Changes to an antibody Fv modelled against a FlgN family protein

The target, a FlgN family protein from Eubacteriales, whose residues are written without a prefix: MESLFKSLDTIIEFLNQIKTLTDNQATVLLSNTSTVEEENNMLDLLEQMADYKEELTINLKKEEEIFQRLYDKSKSNLREQKEIERLQERVGYLLKLQNLIVEEEQKNLLLMQSRSKQRIDKVTLPINNSKVAEAYRKQQTKT

The starting Fv, with heavy (H:) and light (L:) chains each numbered sequentially: VH: EVKLEESGGGLVQPGGSMKLSCAASGFDISNYRMDWVRQSPEKGLEWVAEIQNKYIMYAIHYAESVKGRFTVSRDDSKSSVYLQMNSLRAEDTGIYYCSGKNFDYWGQGTLVTVSA VL: QVVLTQSPGIMSASPGEKVTITCSASSSVSRMYWFQQKPGTSPKLWIYSTSNLASGVPARFRGSGSGTSYSLTISRMEAEDAATYYCQQKGSSSVTFGGGTKLEIK

Here is the predicted structure of the unmutated complex.
Amino acid sequence: MESLFKSLDTIIEFLNQIKTLTDNQATVLLSNTSTVEEENNMLDLLEQMADYKEELTINLKKEEEIFQRLYDKSKSNLREQKEIERLQERVGYLLKLQNLIVEEEQKNLLLMQSRSKQRIDKVTLPINNSKVAEAYRKQQTKT
Amino acid sequence: EVKLEESGGGLVQPGGSMKLSCAASGFDISNYRMDWVRQSPEKGLEWVAEIQNKYIMYAIHYAESVKGRFTVSRDDSKSSVYLQMNSLRAEDTGIYYCSGKNFDYWGQGTLVTVSA
Amino acid sequence: QVVLTQSPGIMSASPGEKVTITCSASSSVSRMYWFQQKPGTSPKLWIYSTSNLASGVPARFRGSGSGTSYSLTISRMEAEDAATYYCQQKGSSSVTFGGGTKLEIK
């Protein structure tokens, strides 16, 4: 039972980090840049943040698999109402975090699209970072 | 115009301690990860530590070879990065570089010699 | 940890020859970085994000590759290109360098 909650806390920690990075990406996207060098530096920072989010997402998915196995083993031992309520509260918070991240990622995509009218640079979204990078790369390979 | 200047290297006995400093000028380090990289004839270039900017939550990572012995820190208001090295070993001998702006800029390096 | 293996360790080329230096990764990486170092100097960023030349790098240099196999190519060797070249990968929690390729002029 304690390992189940430990796994859930680990998932929540990954999501908190992904949310913070996603909020910070919005802050960076709203910043003003006045030179080509400043714009390139901003895009490099966004790429670094996207790479870090991708690593967190991989680790999150691994821990979700661990949680699912622990839950399947432990659900018959969930007898006390307090433990059931604790689990439900934690899962509810987790789902809220996921929804907030998805909303902010969508806003970030729109901010990047607005910005890229002047310049085509990589935009990295945490859930589908490789797809965004691939689309950008395809745009850059025209001859 | 961009300058990174390491200091604090020298001779130290095994088991000793030393603190390296890196002073930056010509750019705002607050938006960038800063890294320590060392170089020796035996191992070539070896990444030692990173300390991220505030947008990446000041995340700190160490090479496995230095975990628990080295501590990286930054003071963005002084445009400086530090490397506290404890429990030094002969294998820590090398030239220590501070690197910034996504490895675009490197200091001249400071020599650390760990010898009996 | 991703291990980068550079090949060859040392090579020589005459002026005008095409040079190719390879970097093999122990697992897939999304981008490769290259550094040039001359004796007595600090490394210099040479190629970033696999194929982009850093500022001031001559157009005869080219970076390419994906997955586990990356290369730096010089279309026509010049004397000033004699140096040691290092590949680098950056992950979220670690950075690794290749062992270096020393390129000499014949």

All structures and binding outcomes here are computed predictions, not laboratory measurements.

The first design combines H:Y55E and L:A54E. H:Y55, in CDR-H2, lies against N24, V28, L45 and M49 and makes a backbone hydrogen bond to N24, while L:A54 has no steady contact. The model predicts an interface about as strong as before, so the starting design remains the running best. H:E55 loses the ring's packing but keeps the hydrogen bond, and L:E54 stays clear of the target. The ring may therefore be dispensable.

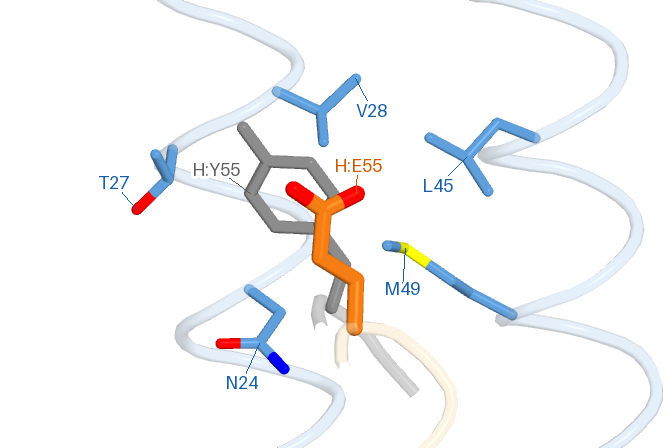
H:Y55E beside N24, V28, L45 and M49, with the old side chain gray, the new one orange and target residues blue. Each close-up shows one of several predicted models, with close polar atoms joined by dashes; the text goes by what most predictions agree on, which may be fewer bonds.

The next design makes H:R33H and L:R31P. H:R33 grazes Q48, and L:R31, in CDR-L1, forms salt bridges with E47 and D51. This is likely a far poorer binder than the running best, and it is dropped. The model cannot place it reliably. Losing positive charge opposite an acidic surface is a plausible cause, as is proline's constraint on the loop.

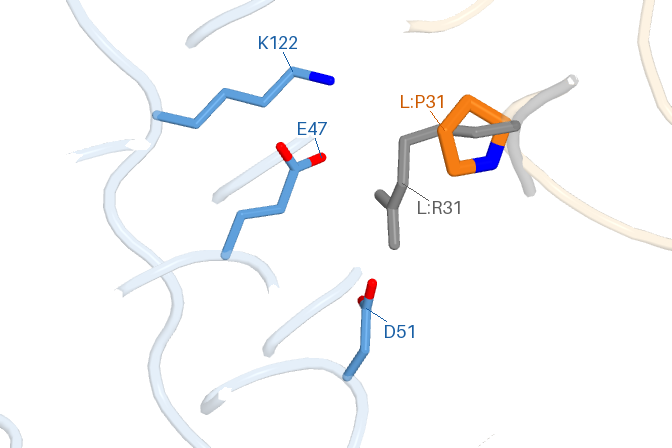
L:R31P laid onto the earlier pose, near E47, D51 and K122.

H:N102K comes with L:S49D. H:N102, in CDR-H3, only brushes D44 and Q48, and L:S49 brushes E47. This design is predicted to bind more strongly and becomes the running best. H:K102 forms salt bridges with D44 and E47, while L:D49 makes no steady contact and H:K101 loses its bridge to E37. A lysine suits these neighboring carboxylates and probably helps, though the changes are not tested separately.

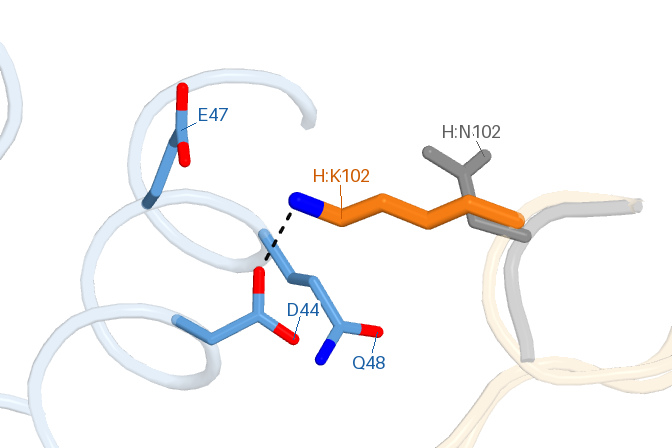
H:N102K near D44, E47 and Q48, with the old binder laid onto the new pose.

H:Y32H and L:S93E follow. H:Y32 now rests against Q48, and L:S93 has no steady contact. With these changes we expect looser binding, and neither is kept. The smaller H:H32 only skims D44 and Q48, and L:E93 sits near the like charge of E55. Lost packing and repulsion could both contribute.

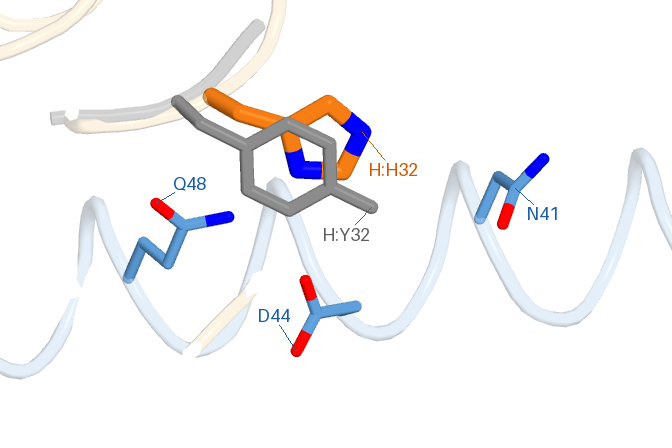
H:Y32H beside N41, D44 and Q48.

Another design pairs H:I56F with H:K102M. H:I56 nestles among L21, Q48, M49 and Y52, and H:K102 holds its bridges to D44 and E47. The pair is predicted to reduce affinity greatly and is discarded. No dependable pose emerges, but a phenyl ring may be too bulky for the site, and methionine cannot form salt bridges.

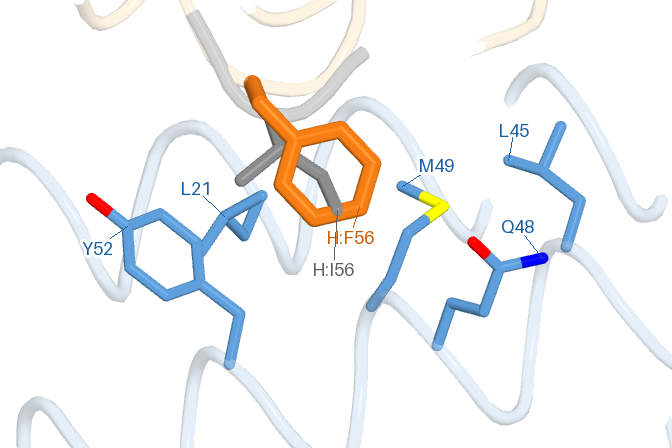
H:I56F with L21, L45, Q48, M49 and Y52.

H:Q52R and H:Y55T both alter CDR-H2, where H:Q52 touches the target's Y52 and H:Y55 retains its original contacts. The model says the interface is much weaker, and the running best stands. The placement is too uncertain to show contacts. Since the first design tolerates losing the tyrosine, suspicion leans toward the long, charged arginine.

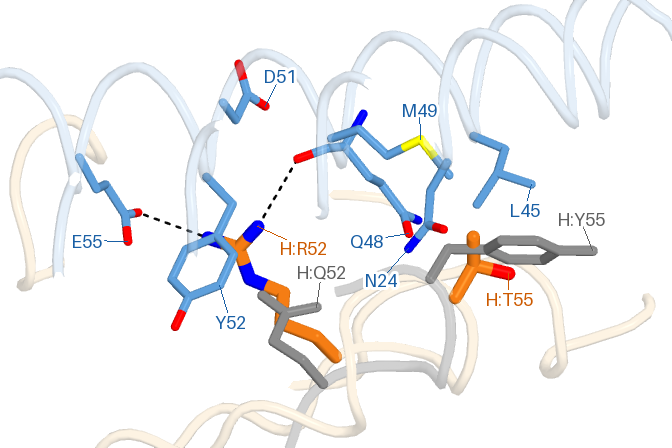
H:Y55T and H:Q52R near N24, Q48, M49 and Y52.

In the light chain, L:R31D joins L:S92N. L:R31 has no steady contact in the running best, and L:S92, in CDR-L3, lies against E55. The result is likely a much poorer binder and is set aside. The pose shifts, L:N92 only grazes D51 and E55, and H:K102 loses its bridge to E47. L:D31 makes no steady contact either, but reversing a charge near an acidic surface may be costly even at a distance.

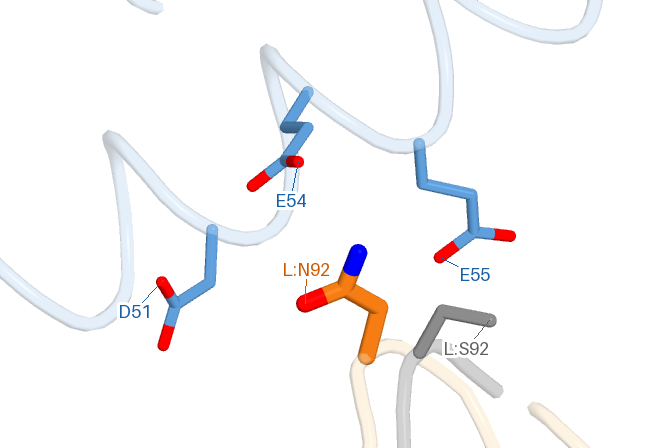
L:S92N near D51, E54 and E55, with the old binder laid onto the new pose.

H:A59F and L:S92R replace small residues that touch Y52 and E55, respectively. This design is predicted to bind more weakly and is not carried forward. H:F59 reaches Q17 as well as Y52, but L:R92 merely skims E54, E55 and I58, and the backbone hydrogen bond between H:N31 and Q48 disappears. The added bulk may disturb the fit nearby.

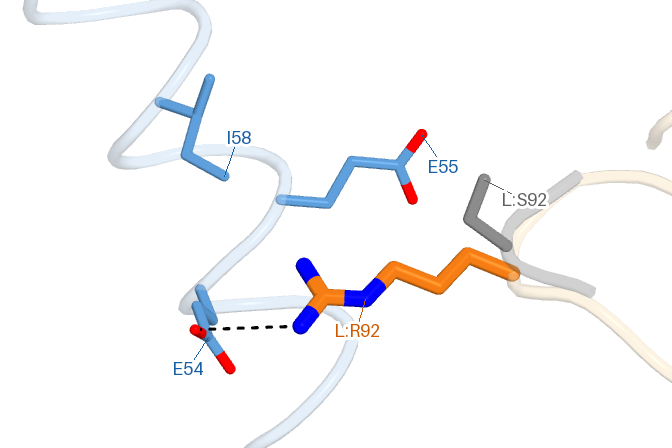
L:S92R near E54, E55 and I58, with the old binder laid onto the new pose.

H:Y55L and H:M57L return to CDR-H2. H:Y55 spans N24, V28, L45 and M49, while H:M57 covers Q17, T20 and L21. Here we expect tighter binding, and the design becomes the running best. H:L55 keeps the backbone bond and still touches N24 and M49, and H:L57 adds Y52 to the methionine's contacts. The pose shifts, with new hydrogen bonds from H:Q52 to Q48 and from H:H61 to E55. Compact aliphatic side chains may let the loop settle better against the helices.

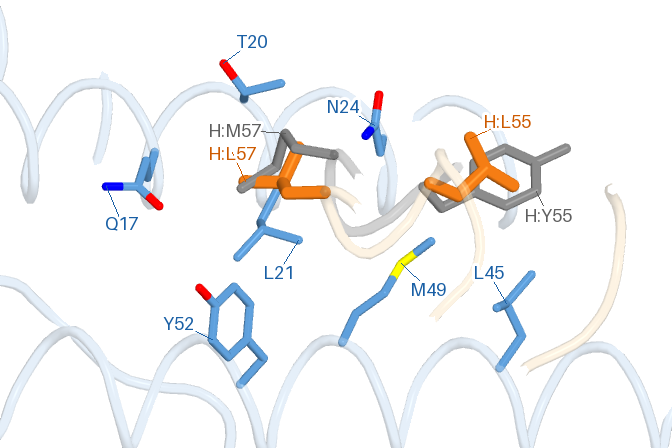
H:Y55L and H:M57L among Q17, T20, L21, N24, M49 and Y52.

H:I56P, H:K102R and L:S92R arrive together. H:I56 now contacts L45, Q48, M49 and Y52, H:K102 bonds with N41 and D44, and L:S92 rests on D51. The combination is predicted to reduce affinity and is dropped. H:R102 keeps the lysine's partners and L:R92 gains salt bridges with D51 and E54, but H:P56 touches only L45 and M49. Proline may distort the loop at a cost the new charge pairs cannot repay.

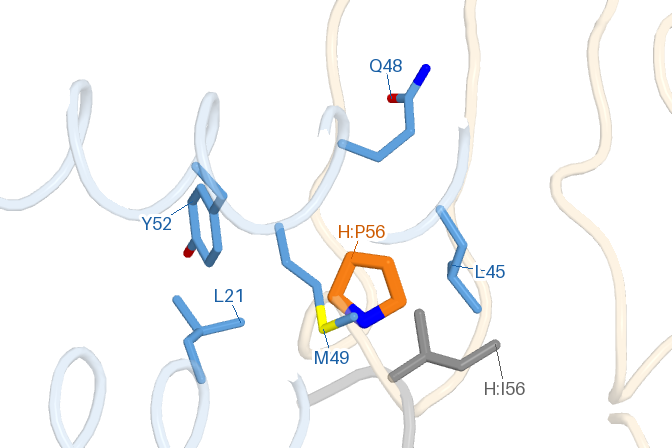
H:I56P with L21, L45, Q48, M49 and Y52.

The next design makes H:Q52A, H:I56V and H:K102N. H:Q52 hydrogen-bonds to Q48, H:I56 sits among L45, Q48, M49 and Y52, and H:K102 engages N41 and D44. The model predicts a stronger interface, making this the running best. H:A52 only brushes Q48, which H:R33 now leans against, and H:V56 keeps Q48 and M49. The restored H:N102 hydrogen-bonds to N41, with no salt bridge. Smaller side chains may ease the fit, but the contacts alone do not explain the gain.

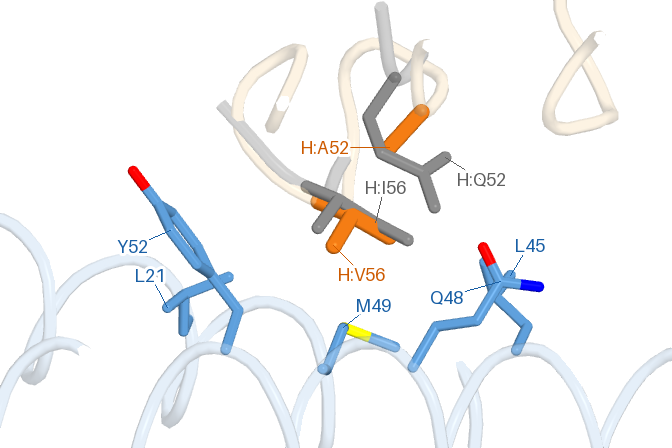
H:I56V and H:Q52A near L45, Q48, M49 and Y52.

H:V56I is paired with L:R31K. H:V56 touches Q48 and M49, and L:R31 forms a salt bridge with E47 in this background. The design is likely a poorer binder, so both changes are left behind. H:I56 regains L45 and Y52, but the pose shifts, L:K31 has no steady partner, and H:N102 loses its bond to N41. Lysine may lack the reach of arginine's broad guanidinium group, or the extra methyl may displace CDR-H2.

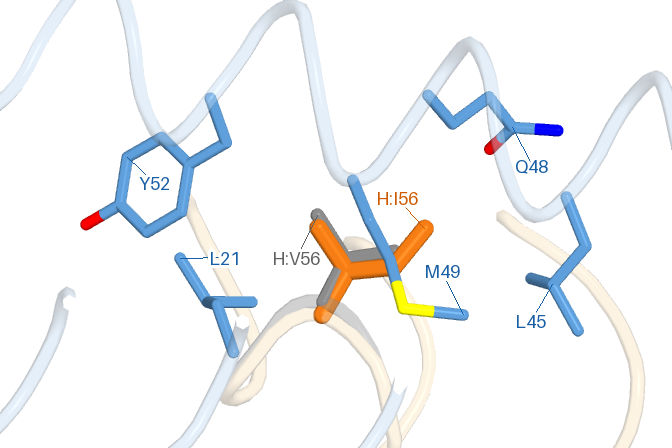
H:V56I near L45, Q48, M49 and Y52, with the old binder laid onto the new pose.

H:L57F, L:R31Y and L:S92V come next. H:L57 covers Q17, T20, L21 and Y52, L:R31 pairs with E47, and L:S92 touches D51. This design is predicted to bind far more weakly and is not kept. H:F57 and L:V92 keep the same neighbors, whereas L:Y31 only grazes Q118, R119 and K122. The lost salt bridge is a plausible cause, though the larger ring or a nonpolar valine beside D51 may share the blame.

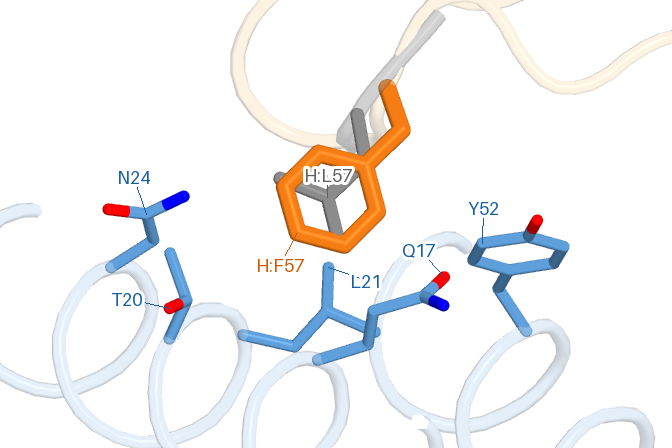
H:L57F with Q17, T20, L21, N24 and Y52.

H:L55T and H:L57I replace the leucines, the first lying on N24 and the second on Q17, T20, L21 and Y52. We expect binding to hold about steady, and the running best is unchanged. H:T55 keeps the backbone bond to N24 and touches M49, while H:I57 matches the leucine's contacts. Threonine's acceptability here strengthens the suspicion against H:Q52R in the earlier pair, although the background differs.

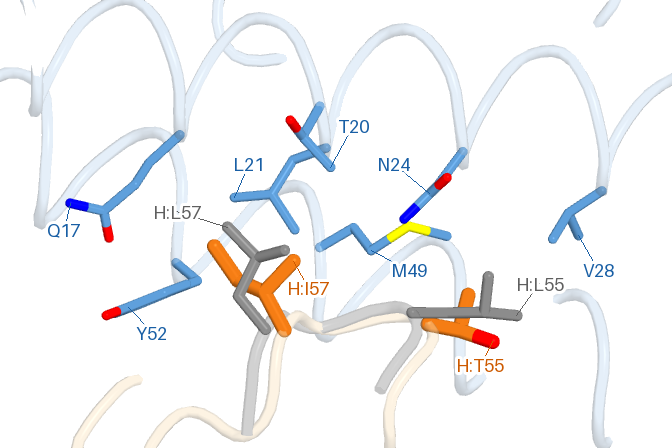
H:L57I and H:L55T near Q17, T20, L21, N24, M49 and Y52.

H:V56F and H:N102A replace the valine against Q48 and M49 and the asparagine bonded to N41. The pair is predicted to reduce affinity sharply and is discarded. H:F56 adds L45, but H:L57 loses Y52, H:R33 loses Q48, and H:A102 has no steady contact. Crowding and a lost polar bond are both plausible. As in the H:I56F design, phenylalanine comes with a nonpolar residue at H:102, so the effects cannot be separated.

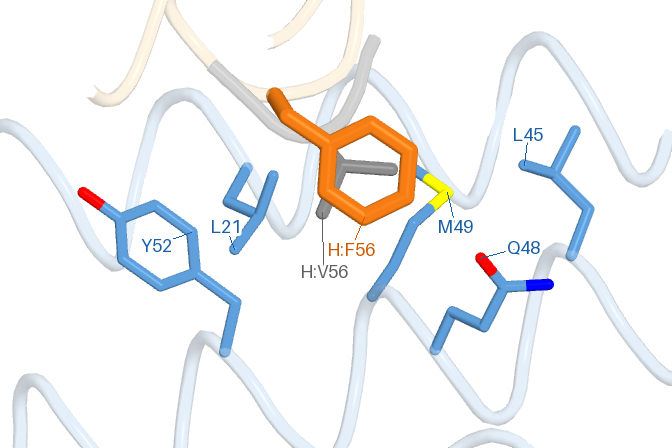
H:V56F with L21, L45, Q48, M49 and Y52.

The best design overall carries H:Q52A, H:Y55L, H:I56V, H:M57L and L:S49D, with H:102 back at asparagine. It is predicted to bind far better than the start, through a confidently modelled interface.

Its sequence is: VH: EVKLEESGGGLVQPGGSMKLSCAASGFDISNYRMDWVRQSPEKGLEWVAEIANKLVLYAIHYAESVKGRFTVSRDDSKSSVYLQMNSLRAEDTGIYYCSGKNFDYWGQGTLVTVSA VL: QVVLTQSPGIMSASPGEKVTITCSASSSVSRMYWFQQKPGTSPKLWIYDTSNLASGVPARFRGSGSGTSYSLTISRMEAEDAATYYCQQKGSSSVTFGGGTKLEIK

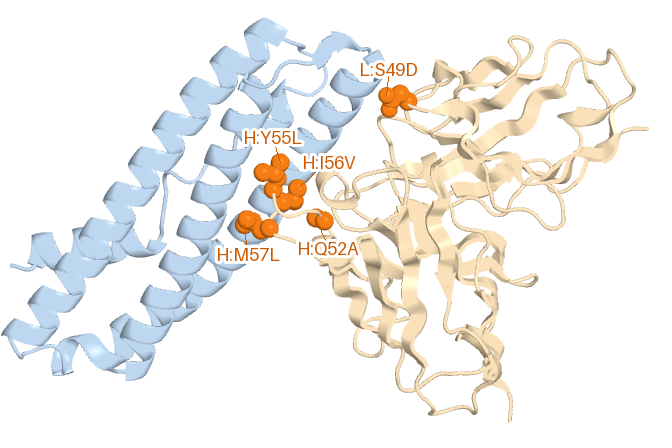
The final complex, with the target pale blue, the binder pale orange and side chains that differ from the start as orange spheres.

The predictions favor a compact, largely aliphatic CDR-H2 against this target's helices. H:55 bonds to N24 through its backbone and tolerates varied side chains. H:56 does best as valine against Q48 and M49, and H:57 suits leucine or isoleucine over Q17, T20, L21 and Y52. Alanine serves at H:52, and also at H:59 beside Y52.

Around this core, the predictions favor polar and basic partners: H:R33 against Q48, H:H61 with E55, H:K101 with E37, L:R31 with E47, and asparagine or lysine at H:102 near N41 and D44. L:92 is best left as serine beside D51. They disfavor phenylalanine at H:56, H:57 or H:59, proline at H:56, arginine at H:52, a nonpolar H:102, an acid at L:93 and replacement of L:R31. Because every change comes with others, these preferences are inferences from combinations, in which a good fit appears to matter more than added contacts.